Engineer: The target is a PadR family DNA-binding transcriptional regulator from Eubacteriales.

Target sequence: MLDFNKCPCSGSNLDKFIQPLILAILAQEDLYGYKIIQRIAESPMFKGHKPDRTGVYRFLKTMEQRGLVESSWFMIETPPAKKFYHLTNTGLKCLSLWIATLEEYHQSIGMMVEEIREVYAKTKCGKDNLKQIED

Starting minibinder sequence: SLKDLFERFRKVFEDYFKGDKKYGDPELQDIYDEMDEAYDNKDYELAKEKLEEFEEKWKKVRQ

Backbone model:
Amino acid sequence: MLDFNKCPCSGSNLDKFIQPLILAILAQEDLYGYKIIQRIAESPMFKGHKPDRTGVYRFLKTMEQRGLVESSWFMIETPPAKKFYHLTNTGLKCLSLWIATLEEYHQSIGMMVEEIREVYAKTKCGKDNLKQIED
Amino acid sequence: SLKDLFERFRKVFEDYFKGDKKYGDPELQDIYDEMDEAYDNKDYELAKEKLEEFEEKWKKVRQ
Repeated sequence: MLDFNKCPCSGSNLDKFIQPLILAILAQEDLYGYKIIQRIAESPMFKGHKPDRTGVYRFLKTMEQRGLVESSWFMIETPPAKKFYHLTNTGLKCLSLWIATLEEYHQSIGMMVEEIREVYAKTKCGKDNLKQIED
Repeated sequence: SLKDLFERFRKVFEDYFKGDKKYGDPELQDIYDEMDEAYDNKDYELAKEKLEEFEEKWKKVRQ
């Protein structure tokens, strides 16, 4: 039997929302990766669950390659140096576009939920479950 | 000692910071930032553990 706790159907795959979260976080202040990860985990979307840390760094690398963020090394009074990330103007524009995109996702997800409910209600399993609830 | 830890941090910084983009491995960056956070919190035992983890993975990446 498949371990549903490791399946995306359990809500474990939030990868497509990492980029807009990073952009929003950096729009508020410049941060290094450890702090960005903490701020993502504090987001209501993650409900206190920690994101895939290596995955977040992969997003940051790709976003920098695309010019959405930029990084610089700061050496504080003592080692080790920190790699800070800054939102670029292109990244801020991308963030503004994400607002409309996320609004569309919200509406589309609602429609998908209704479609899936209707399909499931027509299956043998769905009909059996609905009978139990009515009883 | 703190002096020994400081010298090892300096070596990692010089090699990693002067390293070109081939050392921008996301896994190494994660370990480095954990080491840095532990150091900032004065948890020098954890910082040393993370430094050793970084050095082990760095050797493998260079091979």

Analyst: Every binding outcome here is computed from a predicted structure, so neither structures nor outcomes are measured.

Engineer: What does E37L do in the binder's second helix?

Analyst: Computed binding drops sharply. The glutamate hydrogen-bonds to target Y32 and rests against target Y34, whereas the leucine mutant cannot be placed reliably on the target. Leucine cannot make that hydrogen bond, which suggests this spot needs a polar side chain. The starting design remains the parent sequence.

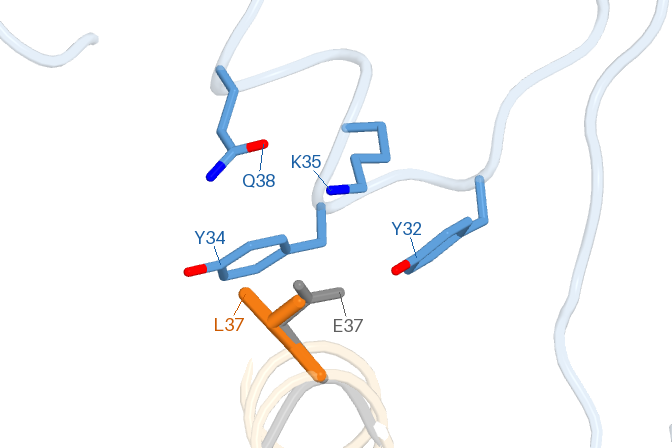
E37L overlaid on the parent's pose, with the old side chain gray, the new one orange, and target Y32, Y34, K35 and Q38 blue. These views use one predicted model apiece and draw its polar contacts as dashes; the text counts only contacts that most of the models share.

Engineer: And D30E, on the same helix?

Analyst: This mutant is expected to be a stronger binder. Aspartate touches target R53 and Y57 and forms a salt bridge with R53. Glutamate keeps both neighbors but trades the bridge for a hydrogen bond to target T54, while binder Q29 gains contact with target K83. The extra reach probably helps. D30E joins the parent sequence.

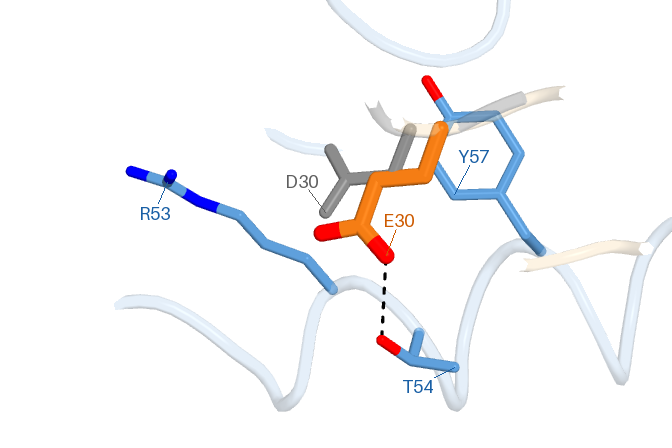
D30E with target R53, T54 and Y57.

Engineer: How does P26Y fare, near the start of helix 2?

Analyst: Computed binding is about the same. Proline already lies against target Y57, R58 and K61. Tyrosine adds target T54, but binder Y23 loses contact with K61, so gain and loss may cancel. The proline stays.

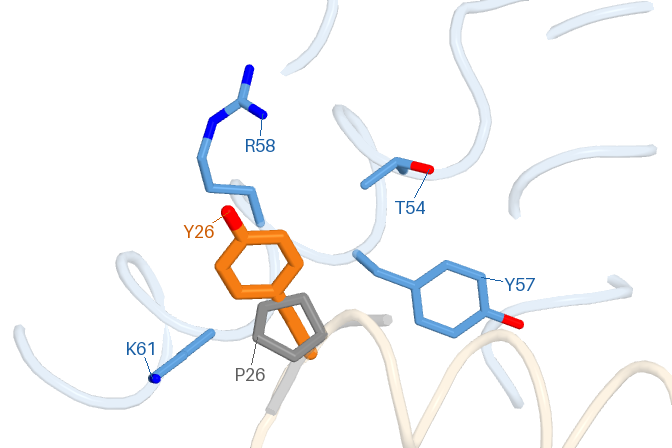
P26Y beside target T54, Y57, R58 and K61.

Engineer: What about Y23F in helix 1?

Analyst: It underperforms in silico and is set aside. Tyrosine meets target K61, E64 and Q65, while phenylalanine only grazes target K83. The hydroxyl may suit that polar patch. Contacts also shift elsewhere: binder E37, for example, gains a salt bridge with target R53 but loses its hydrogen bond to target Y32.

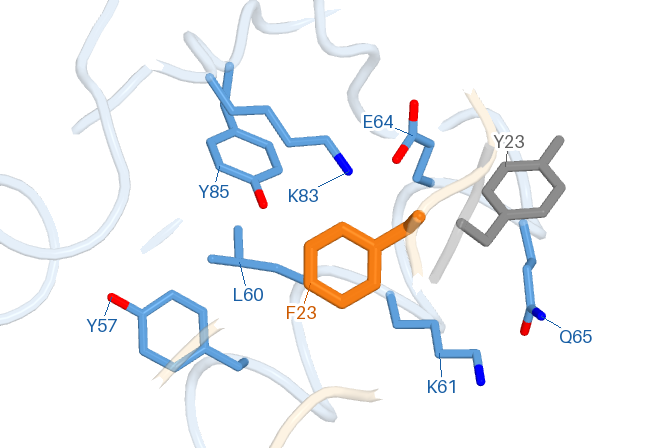
Y23F with target residues including K61, E64, Q65 and K83.

Engineer: What happens with E30Q+D33L+D40E, all in helix 2?

Analyst: That mutant is expected to be a much weaker binder, and it has no dependable pose. In the parent sequence, binder E30 and D33 hydrogen-bond to target T54 and Y57 respectively, and binder D40 pairs with target K82. Leucine's lack of a polar group is a plausible cause, but the swaps cannot be judged separately. None is kept.

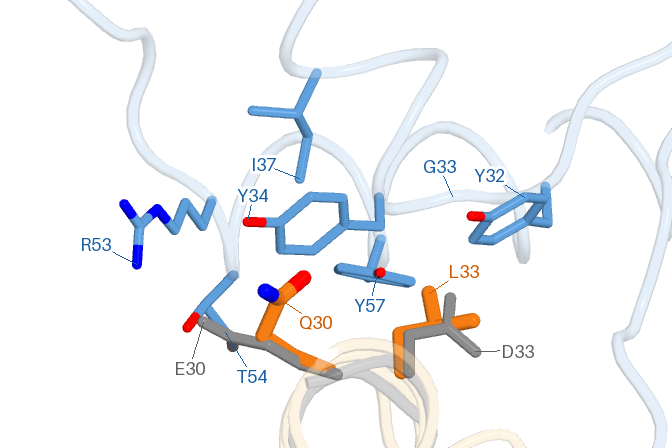
D33L and E30Q overlaid on the parent's pose, near target residues including Y34, R53, T54 and Y57.

Engineer: And Q29F, also in helix 2?

Analyst: Computed binding goes down. Glutamine sits against target Y57 and K83, and phenylalanine keeps both and adds target W73. However, the backbone of binder G24 loses its hydrogen bond to target K61. A rigid, nonpolar ring may fit poorly beside the lysine at 83 despite the added contact. The parent sequence keeps Q29.

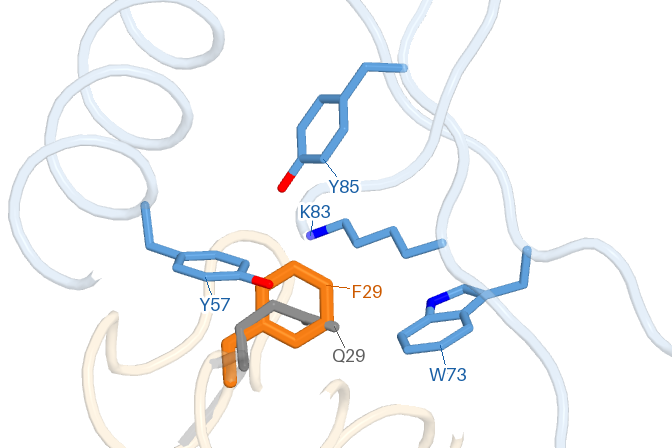
Q29F among target Y57, W73, K83 and Y85.

Engineer: What does Y39F do, farther along that helix?

Analyst: It is predicted to be a weaker binder. Tyrosine leans on target P79, while phenylalanine meets target P80 instead. Either ring can stack against a proline, so the contacts do not clearly explain the loss. Y39 stays.

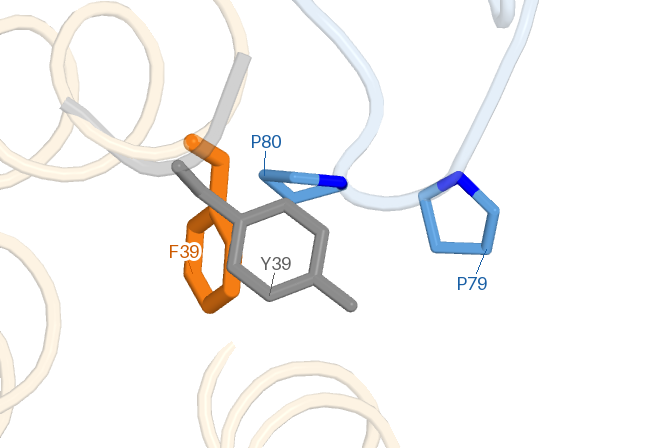
Y39F next to target P79 and P80.

Engineer: How about F17Q in helix 1?

Analyst: This mutant outperforms the parent sequence in silico. Both side chains touch target W73, so the contact changes lie elsewhere. Binder D20 gains a salt bridge with target K83 and binder D33 hydrogen-bonds to the backbone of target Y34, while binder Y23 leaves target K61, E64 and Q65. Flexible glutamine may let the binder settle into those polar interactions. F17Q is carried forward.

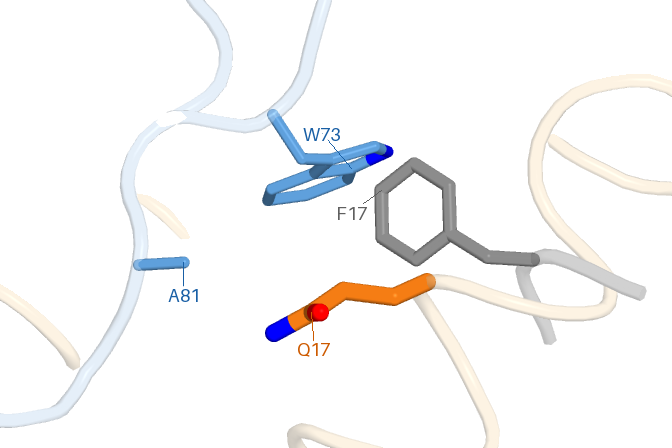
F17Q with target W73 and A81, the old binder overlaid on the new pose.

Engineer: And F13S, one helical turn away?

Analyst: Computed binding goes up. Phenylalanine presses against target P80, whereas serine only brushes P80 and A81. Meanwhile, binder D33 gains a hydrogen bond to the backbone of target G33. Less bulk beside the proline loop may allow helix 2 to seat better. The parent sequence now includes F13S.

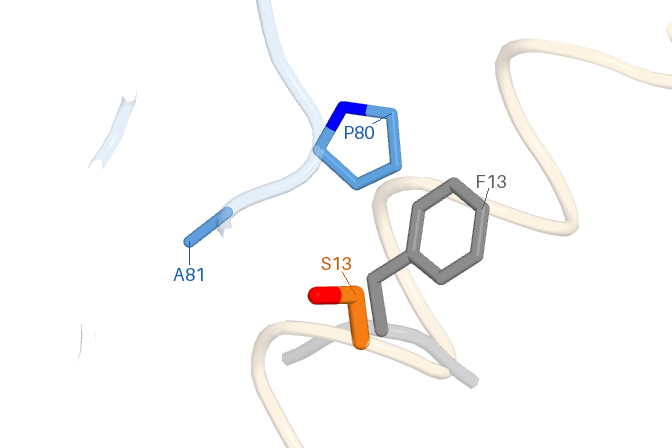
F13S beside target P80 and A81.

Engineer: What comes of D36A in helix 2?

Analyst: Computed binding holds steady. The aspartate's salt bridge with target K82 disappears, and alanine touches target P80. Binder Y32 gains contact with target A81, while binder F9 loses P80. The bridge seems dispensable, or else the new contacts offset it. The parent sequence is unchanged.

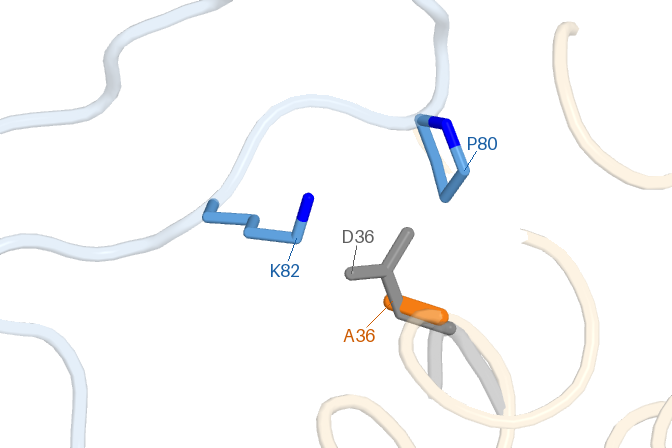
D36A with target P80 and K82.

Engineer: What about Y16I in helix 1?

Analyst: It underperforms by a wide margin in silico. Tyrosine and isoleucine both touch target W73, so the contacts alone do not explain the drop. Perhaps a flat aromatic ring fits the tryptophan in a way that a shorter, branched side chain cannot. Y16 is retained.

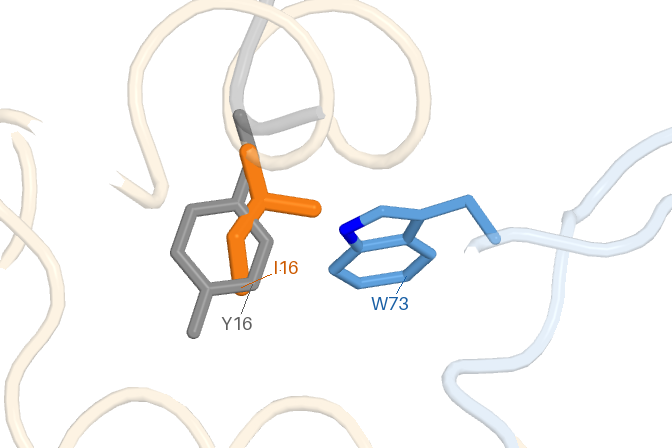
Y16I beside target W73.

Engineer: How does F9M+Q29E+D36A do, spanning both helices?

Analyst: It is expected to be a stronger binder, and it becomes the parent sequence. Methionine keeps the phenylalanine's contact with target P80. Binder E29 stays against target Y57, turns its contact with target K83 into a salt bridge, and hydrogen-bonds to target Y85. Alanine again exchanges target K82 for P80. Elsewhere, binder Y32 meets target A81, binder D33 meets target Y34, and binder E37 pairs with target K35. Since D36A alone is neutral, the gain probably involves the other swaps. An acid beside K83 makes chemical sense, but no mutant isolates it.

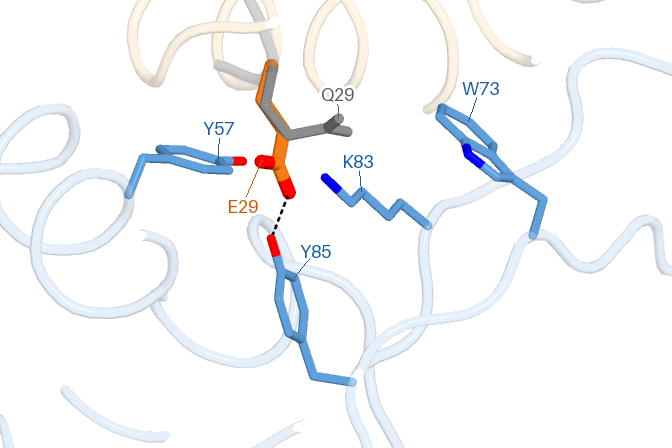
Q29E among target Y57, W73, K83 and Y85.

Engineer: And Y32W in the binder's second helix?

Analyst: It performs on a par with the parent sequence in silico. Both rings lie against target W73, and both residues hydrogen-bond to the backbone of target A81, although tryptophan shifts some packing from A81 to P80. Each offers an aromatic surface and a hydrogen-bond donor, which may make them interchangeable here. The tyrosine stays.

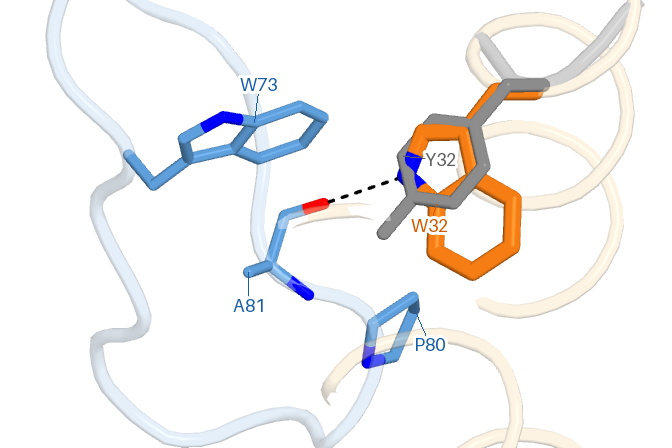
Binder Y32W with target W73, P80 and A81.

Engineer: What does F6Y do, early in helix 1?

Analyst: Predicted binding hardly moves. Either ring rests on target P79, and the hydroxyl finds no hydrogen-bond partner on the target. Binder E30 gains a salt bridge with target R53, without evident benefit. The swap is not kept.

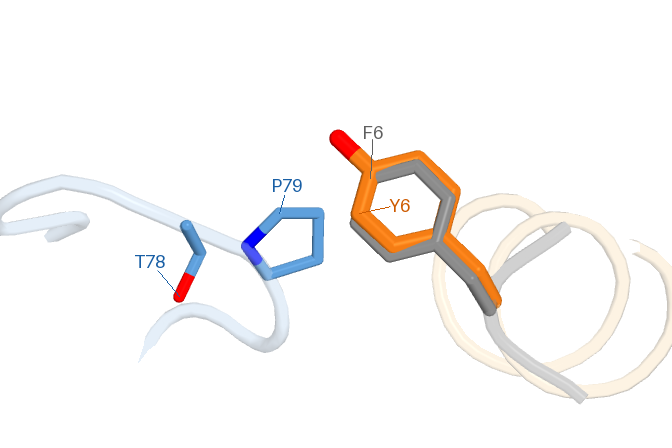
F6Y near target T78 and P79.

Engineer: How about E27I in helix 2?

Analyst: The mutant is expected to bind about as well as the parent sequence. Glutamate forms a salt bridge with target R58, while isoleucine only skims target T54. That bridge apparently contributes little, as is common for charge pairs exposed to water. E27 remains.

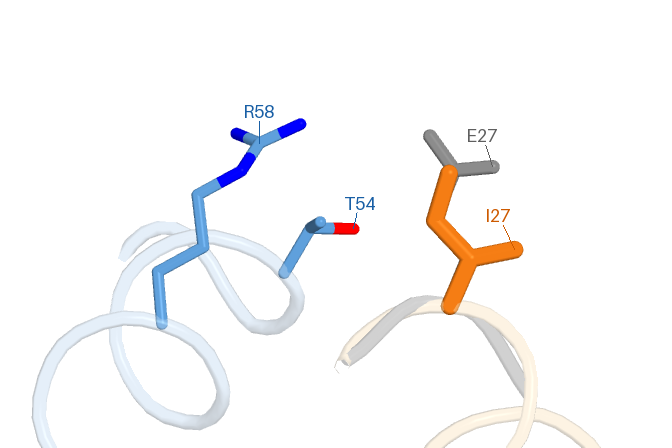
E27I with target T54 and R58.

Engineer: And Q17W, back in helix 1?

Analyst: Computed binding falls, so the glutamine stays. Tryptophan still touches target W73, but binder D33 loses its packing against target Y34, which binder E34 now contacts. Both phenylalanine and tryptophan trail glutamine at position 17, suggesting that a large ring there disturbs how helix 2 sits.

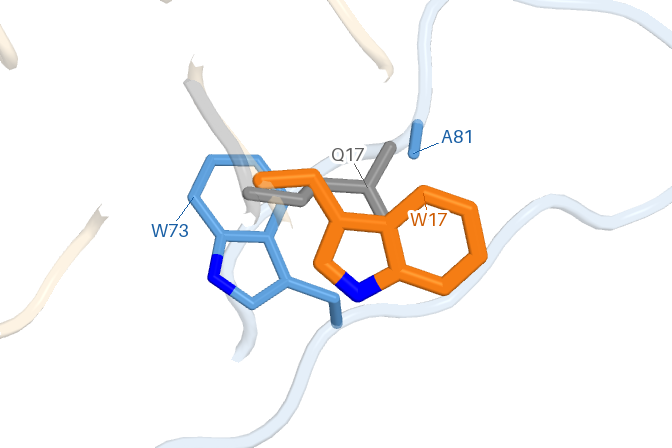
Q17W beside target W73 and A81.

Engineer: What happens with E30K in helix 2?

Analyst: Computed binding is essentially unchanged. Lysine keeps contact with target R53 and Y57, but loses the hydrogen bond to target T54 and puts a positive charge near R53. Binder E27 picks up a hydrogen bond to T54 and binder E34 meets target Y34, which may compensate. Taken with D30E, this suggests that length matters more than charge here. The parent sequence keeps E30.

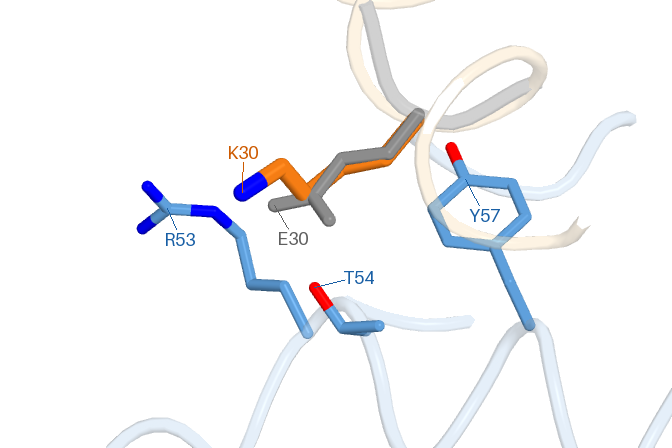
E30K with target R53, T54 and Y57.

Engineer: Which design is best overall?

Analyst: The one carrying F9M+F13S+F17Q+Q29E+D30E+D36A, which is expected to be a much stronger binder than the start and has a confidently predicted interface.

Final sequence: SLKDLFERMRKVSEDYQKGDKKYGDPELEEIYDEMAEAYDNKDYELAKEKLEEFEEKWKKVRQ

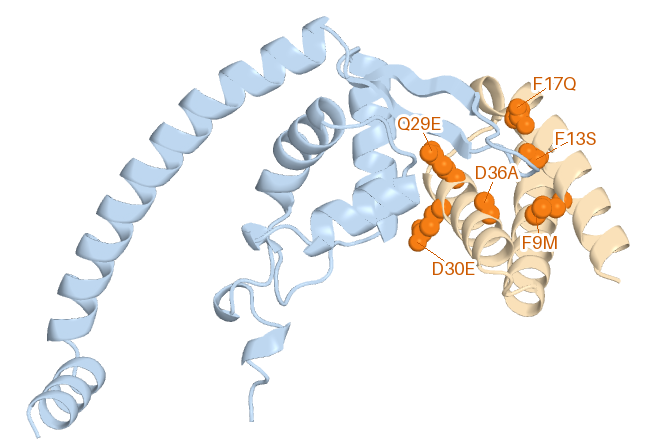
The whole final complex, with the target pale blue, the binder pale orange, and side chains that differ from the start as orange spheres.

Engineer: So what does this target want from a binder?

Analyst: The predictions favor a polar, largely acidic face on helix 2. Binder E37 engages target Y32, Y34 and K35, binder D33 bonds to target Y57 and the Y34 backbone, and binder E29 reaches target K83 and Y85. The cases for D33 and E29 rest on contacts and combined swaps.

Around target W73 and the P79 to A81 loop, they favor aromatics at particular binder positions: tyrosine at 16 and 39, tyrosine or tryptophan at 32, and phenylalanine or tyrosine at 6. Nearby, they prefer a small residue at 13 and a flexible polar one at 17. Binder position 30 seems to suit a long side chain of either charge, and the salt bridges from 27 and 36 appear optional.

The predictions argue against leucine at binder position 37, isoleucine at 16, large rings at 13, 17 or 29, and removing the tyrosine hydroxyl at 23 or 39, although Y23 is only varied while it still touches the target. Overall, they favor side chains that leave room for helix 2 to make its polar contacts over those that simply add bulk.